Antibody variants against a Pseudomonas excinuclease

The target is an excinuclease from Pseudomonas: MSKHEPKFQKHLGYTYLIVADFPDSDSGTKSANRFMDKHPNACVLVVQDGRVILANKADKGTGTGADNLSAKAKRAVKNYGVGVCLDAYRMTDSGDGARTIATNFNLTTNQADAAIDAGRELAGCI

The starting antibody Fv, numbered sequentially along each chain, is: VH: QVQLVQSGAEVKKPGSSVKVSCKASGGSLNYYVMSWVRQAPGQGLEYLGYIGMRAGKINYNEKFKGRVTITADKSTSTAYMELSSLRSEDTAVYYCAREGLGIYAGTGGIDVWGQGTMVTVSS VL: DVVMTQSPLSLPVTLGQPASISCRSSQSLVDRFGYTYLNWFQQRPGQSPRRLIYKASNRASGVPDRFSGSGSGTDFTLKISRVEAEDVGVYYCMQELELSLTFGQGTKLEIK

Every structure and binding effect described here is computed, not measured.

1. The first candidate is heavy-chain V33->I + light-chain E96->D. The valine rests against target T103, and the glutamate grazes target R99. This variant is predicted to associate more readily than the starting design and becomes the template. The isoleucine reaches target T100 as well as T103, and the aspartate's backbone hydrogen-bonds to target R99. The extra carbon may fill a gap beside the threonines, though either edit could be responsible.

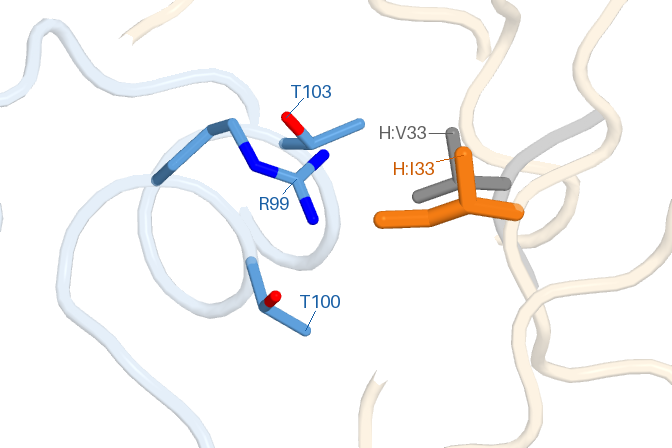
Heavy-chain V33->I beside target R99, T100 and T103, with the old side chain gray, the new one orange and target residues blue. These views use one predicted model apiece and draw its polar contacts as dashes; only those that persist from model to model count as bonds in the text.

2. Heavy-chain Y31->W + I103->L replaces a tyrosine touching target M36 and an isoleucine touching target R90 and M91. In silico, the pair should sharply lower affinity, so the template stays. The tryptophan finds no stable contact. The leucine keeps target M91 and a hydrogen bond from its own backbone to target D96, but loses R90, suggesting that shape matters here as well as hydrophobicity.

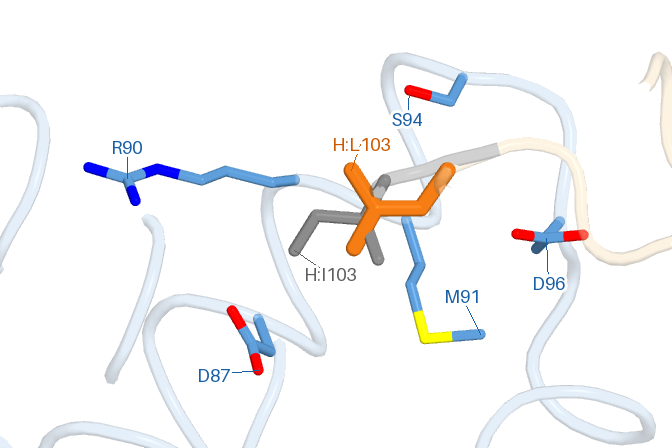
Heavy-chain I103->L near target R90, M91 and D96.

3. Heavy-chain I33->T + light-chain D96->Q changes the isoleucine against target T100 and T103 and the aspartate whose backbone bonds to target R99. The prediction is a large affinity loss, and neither edit is kept. The antibody cannot be placed reliably, so its new contacts are unknown. Threonine may be too small and polar to replace the isoleucine.

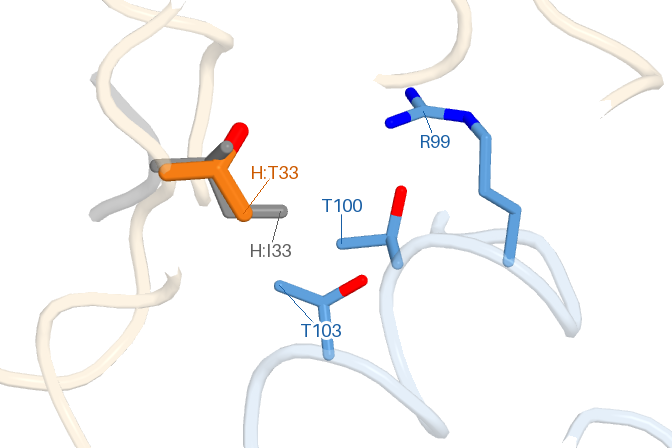
Heavy-chain I33->T, overlaid on the template's complex, near target R99, T100 and T103.

4. In heavy-chain K57->N + L101->E, the original lysine lies along target T103, N106 and L107, bonding to the L107 backbone, while the leucine contacts target M91, T100 and N104. Per the model, binding moves far downward, and the template stands. No trustworthy complex emerges. Burying a charge in the leucine's place is probably costly, and asparagine may lack the lysine's reach.

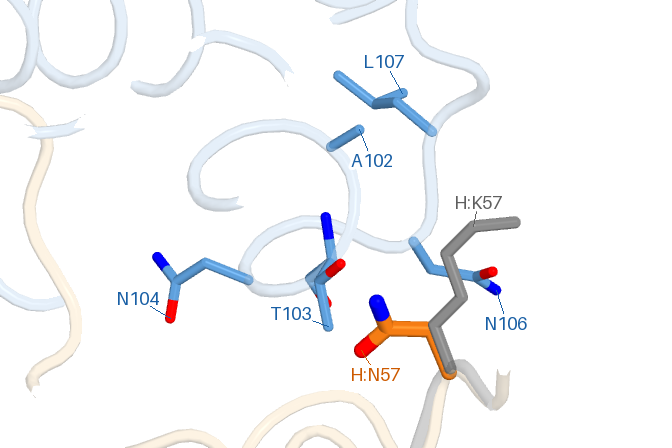
Heavy-chain K57->N, overlaid on the template's complex, near target T103, N106 and L107.

5. Next comes heavy-chain N30->I + light-chain R32->L + light-chain L99->Y. The asparagine touches target N33, the arginine forms salt bridges with target D113 and D117, and the leucine touches target T109. The candidate is expected to associate much less readily and is dropped. Its position on the target is uncertain, but removing a positive charge that faces acidic residues is a plausible cause.

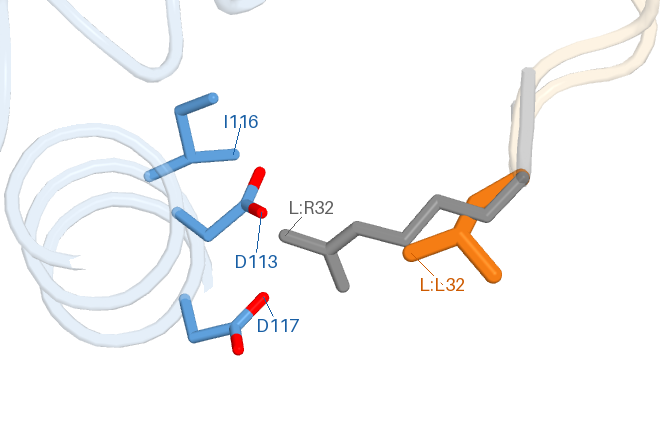
Light-chain R32->L, overlaid on the template's complex, near target D113, I116 and D117.

6. Heavy-chain G27->Y + L29->K + Y104->L alters a glycine brushing target S25 and D26, a leucine against target T29, V44 and V52, and a tyrosine also against V44. In silico, these edits should lower affinity, leaving the template unchanged. None of the new residues holds a steady contact. Charged lysine likely suits the valine-rich patch poorly.

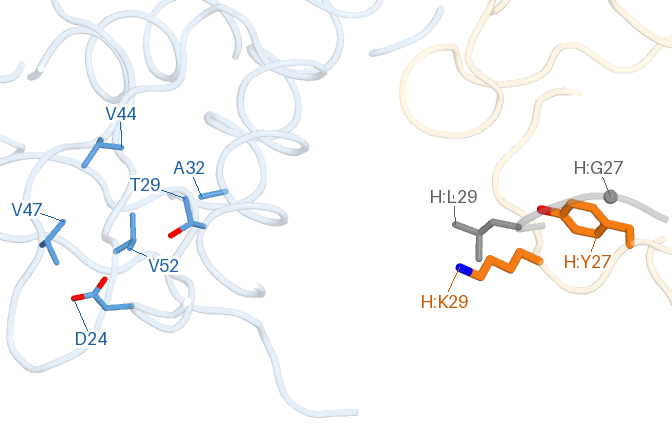
Heavy-chain G27->Y + L29->K with target residues including T29, V44 and V52.

7. Heavy-chain G102->A + I103->Y changes CDR-H3 neighbors whose backbones hydrogen-bond to target D96; the isoleucine also contacts target R90 and M91. The result is a predicted affinity gain and a new template. Those contacts survive, both new side chains reach target S94, and heavy-chain Y104 now meets target M91. The added methyl and ring probably cover this helix more fully, though their contributions cannot be separated.

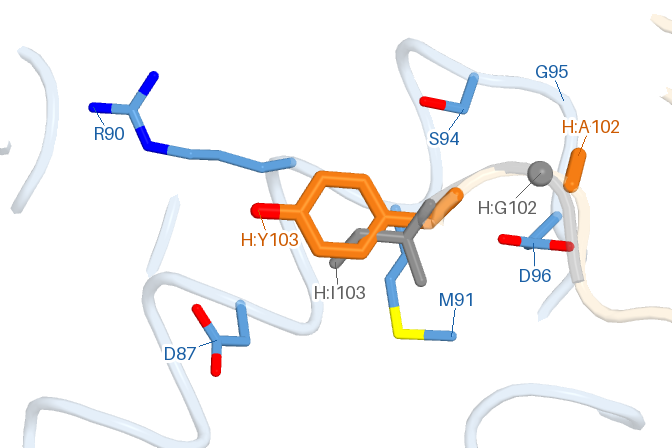
Heavy-chain G102->A + I103->Y beside target R90, M91, S94 and D96.

8. In light-chain Y35->R + Y37->F + L99->S, the first tyrosine bonds to the target backbone at T92 and D93, the second at G95 and G97, and the leucine touches target R99. Per the model, binding moves upward, and all three edits join the template. The arginine bonds to the target backbone at T92 and D96, the phenylalanine stays against target G97 without hydrogen bonds, and the serine still meets R99. Heavy-chain A55 also gains contact with target F105, and heavy-chain E99 a hydrogen bond to target T100, so the benefit may lie in the overall fit.

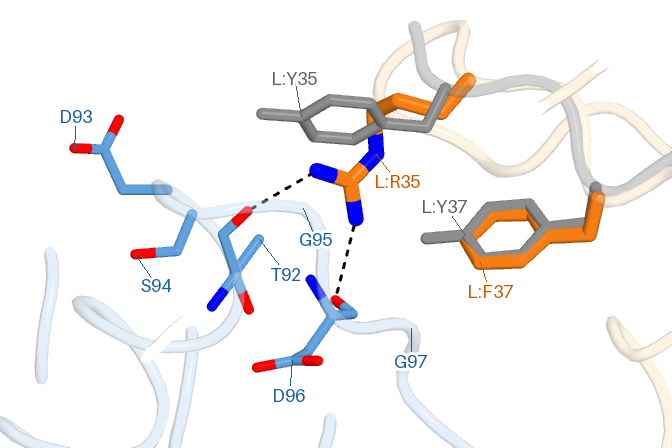
Light-chain Y35->R + Y37->F along target T92 through G97.

9. Heavy-chain Y31->R + light-chain R32->S + light-chain F33->I replaces a tyrosine skimming target N104, the arginine paired with target D113 and D117, and a phenylalanine against target T92 and I116. This candidate is predicted to associate less readily and is set aside. Neither the new arginine nor the serine engages the target steadily, and the isoleucine only brushes T92. Lost charge pairing and thinner packing probably both contribute.

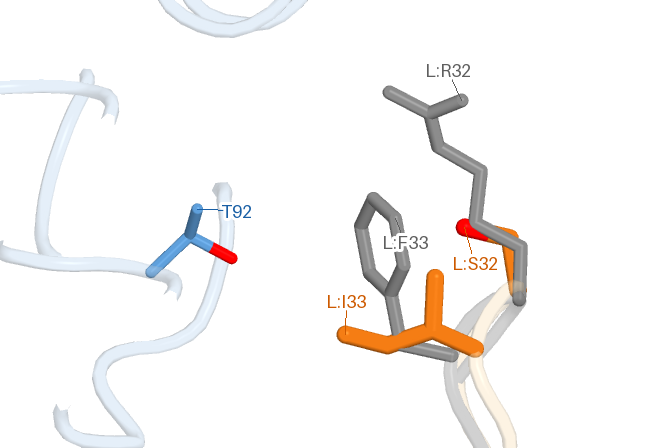
Light-chain R32->S + F33->I near target T92, with the template overlaid on the candidate's complex.

10. Heavy-chain Y104->R + light-chain R32->K + light-chain D96->W changes the residues meeting target M91, the D113/D117 pair and R99, respectively. In silico, affinity should fall steeply, so the template holds. The new arginine has no lasting contact and the lysine scarcely reaches target D117, while the tryptophan's backbone keeps the bond to target R99. Positive charge alone seems insufficient at light-chain 32, although the other edits may share the blame.

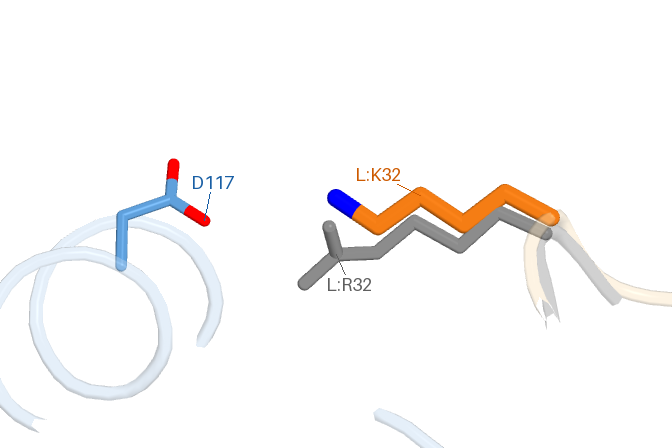
Light-chain R32->K near target D117, with the template overlaid on the candidate's complex.

11. Heavy-chain A55->S + light-chain R32->V edits an alanine against target F105 and N106 and the arginine bridging target D113 and D117. A large affinity loss is predicted, and the pair is discarded. No dependable arrangement of the complex is found. Valine's inability to form salt bridges is a likely factor, but the serine's added polarity could also matter.

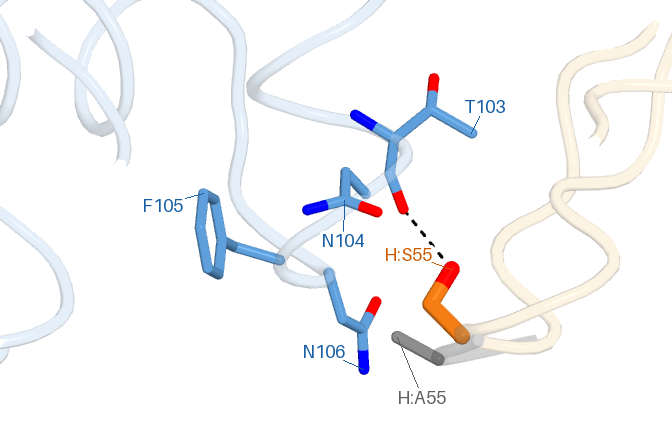
Heavy-chain A55->S near target T103, N104, F105 and N106.

12. In light-chain F33->D + K55->R + L101->D, the phenylalanine contacts target T92 and I116, the lysine bonds to the backbone of target G95, and the leucine leans on target R99. Per the model, binding moves downward, and the template remains. The arginine preserves the G95 bond, light-chain D33 hydrogen-bonds to target T92, and light-chain D101 forms a salt bridge with target R99. These polar contacts may not repay the lost hydrophobic packing and the cost of stripping water from aspartates.

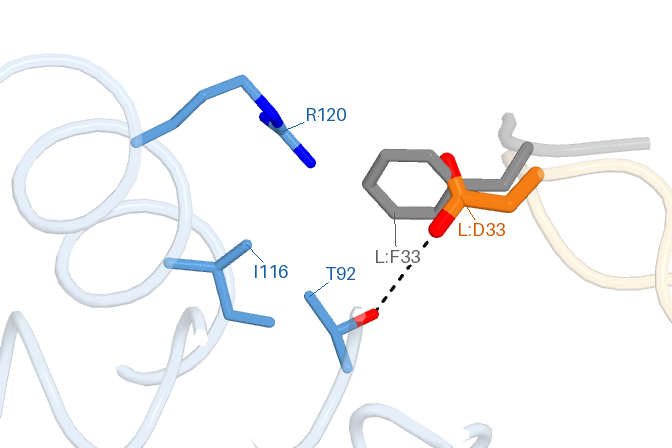
Light-chain F33->D near target T92, I116 and R120.

13. Heavy-chain I33->V + heavy-chain Y50->H + light-chain S99->H alters the isoleucine on target T100 and T103, the tyrosine on target R99 and T103, and the serine on target R99. The candidate is expected to associate less readily and is not kept. The valine loses T100. The heavy-chain histidine trades packing for a hydrogen bond to T103, and the light-chain histidine adds one to target T109. Reduced packing seems to outweigh the new bonds.

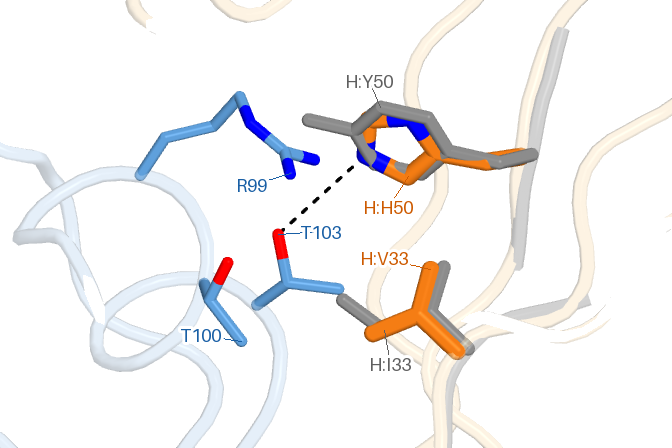
Heavy-chain I33->V + Y50->H beside target R99, T100 and T103.

14. Heavy-chain E99->Q + light-chain R32->Y + light-chain K55->Y replaces the glutamate salt-bridged to target R99, the arginine salt-bridged to target D113 and D117, and the lysine bonded to target G95. In silico, this should greatly lower affinity, and the template stays. The glutamine hydrogen-bonds to target R99 and T100, light-chain Y32 merely grazes target R120, and light-chain Y55 keeps the G95 bond. The missing salt bridges are the likeliest explanation.

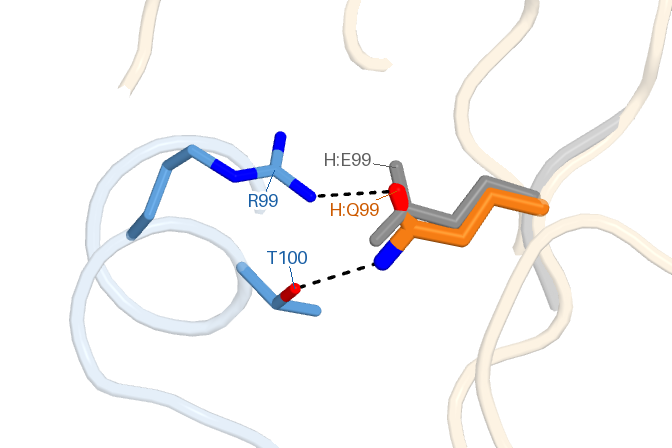
Heavy-chain E99->Q beside target R99 and T100.

15. Heavy-chain R54->L + light-chain R32->I removes one arginine lying against target F105 and another paired with target D113 and D117. The predicted affinity loss is large, so neither edit carries forward. The leucine only skims target N104 and F105, the isoleucine makes no stable contact, and light-chain F33 loses target I116. Shorter, uncharged side chains apparently cannot stand in for the arginines.

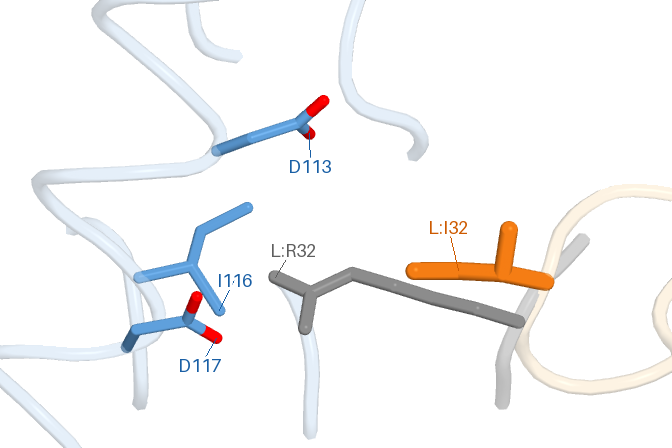
Light-chain R32->I near target D113, I116 and D117.

16. Light-chain R35->Q + L97->K changes the arginine bonded to the target backbone at T92 and D96 and a leucine just brushing target R99. Per the model, binding moves neither appreciably up nor down, and the template is retained. The glutamine rests on target G95 without those bonds, and the lysine remains marginal. The arginine's hydrogen bonds may therefore contribute little on balance.

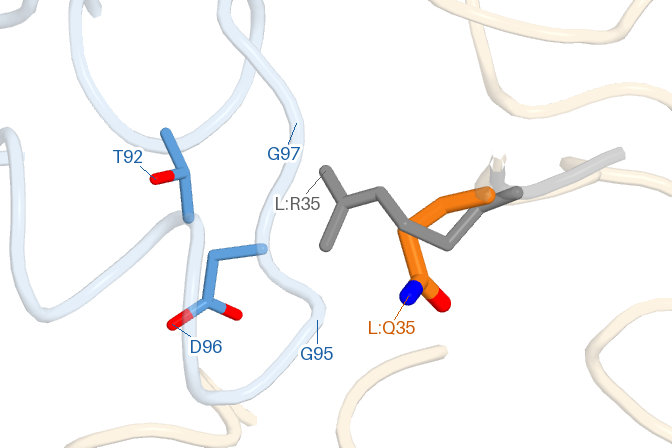
Light-chain R35->Q near target T92, G95, D96 and G97.

17. Light-chain F37->T + L97->E replaces the ring against target G97 and the leucine at the edge of target R99. The variant is predicted to associate less readily than the template and is dropped. The threonine has no steady contact, and the glutamate forms no salt bridge with R99. Since glycine has no side chain to meet a partner halfway, reaching it probably takes a large residue.

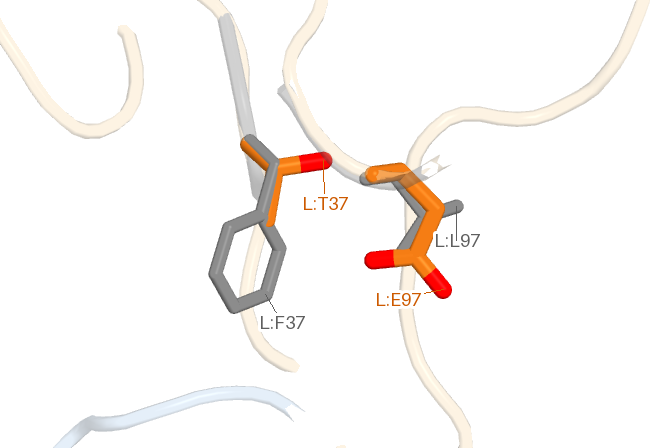
Light-chain F37->T + L97->E, with the template overlaid on the candidate's complex and no target residue close enough to draw.

The best design overall is candidate 8, with predicted binding far stronger than the start's. It carries heavy-chain V33->I + G102->A + I103->Y and light-chain Y35->R + Y37->F + E96->D + L99->S.

Its sequence is: VH: QVQLVQSGAEVKKPGSSVKVSCKASGGSLNYYIMSWVRQAPGQGLEYLGYIGMRAGKINYNEKFKGRVTITADKSTSTAYMELSSLRSEDTAVYYCAREGLAYYAGTGGIDVWGQGTMVTVSS VL: DVVMTQSPLSLPVTLGQPASISCRSSQSLVDRFGRTFLNWFQQRPGQSPRRLIYKASNRASGVPDRFSGSGSGTDFTLKISRVEAEDVGVYYCMQDLESSLTFGQGTKLEIK

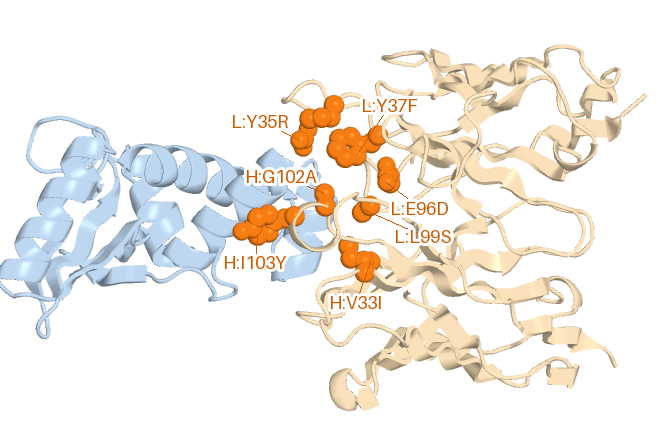
The final complex, with the target pale blue, the antibody pale orange and side chains that differ from the start shown as orange spheres.

What does this target want from a binder? Every candidate combines edits, so preferences at single positions are inferences. The predictions favor well-placed charges: arginine at light-chain 32 facing target D113 and D117, and glutamate at heavy-chain 99 facing target R99. Every candidate that replaces that arginine, even with lysine, has lower predicted affinity.

They also favor close packing along the target's helices. That means heavy-chain I33 and Y50 over target R99, T100 and T103, a hydrophobic heavy-chain L101 beside target M91, and heavy-chain A102 and Y103 against target S94, with their backbones bonded to target D96. Aromatic rings suit light-chain 33, against target T92 and I116, and light-chain 37, against target G97. The long heavy-chain R54 and K57 side chains extend the interface to target F105 through L107, while light-chain 35 appears more tolerant.

The predictions argue against shrinking the packing residues, putting charges in their place, or giving up the existing salt bridges. A new hydrogen bond or salt bridge bought at the cost of good packing looks like a poor trade on this surface.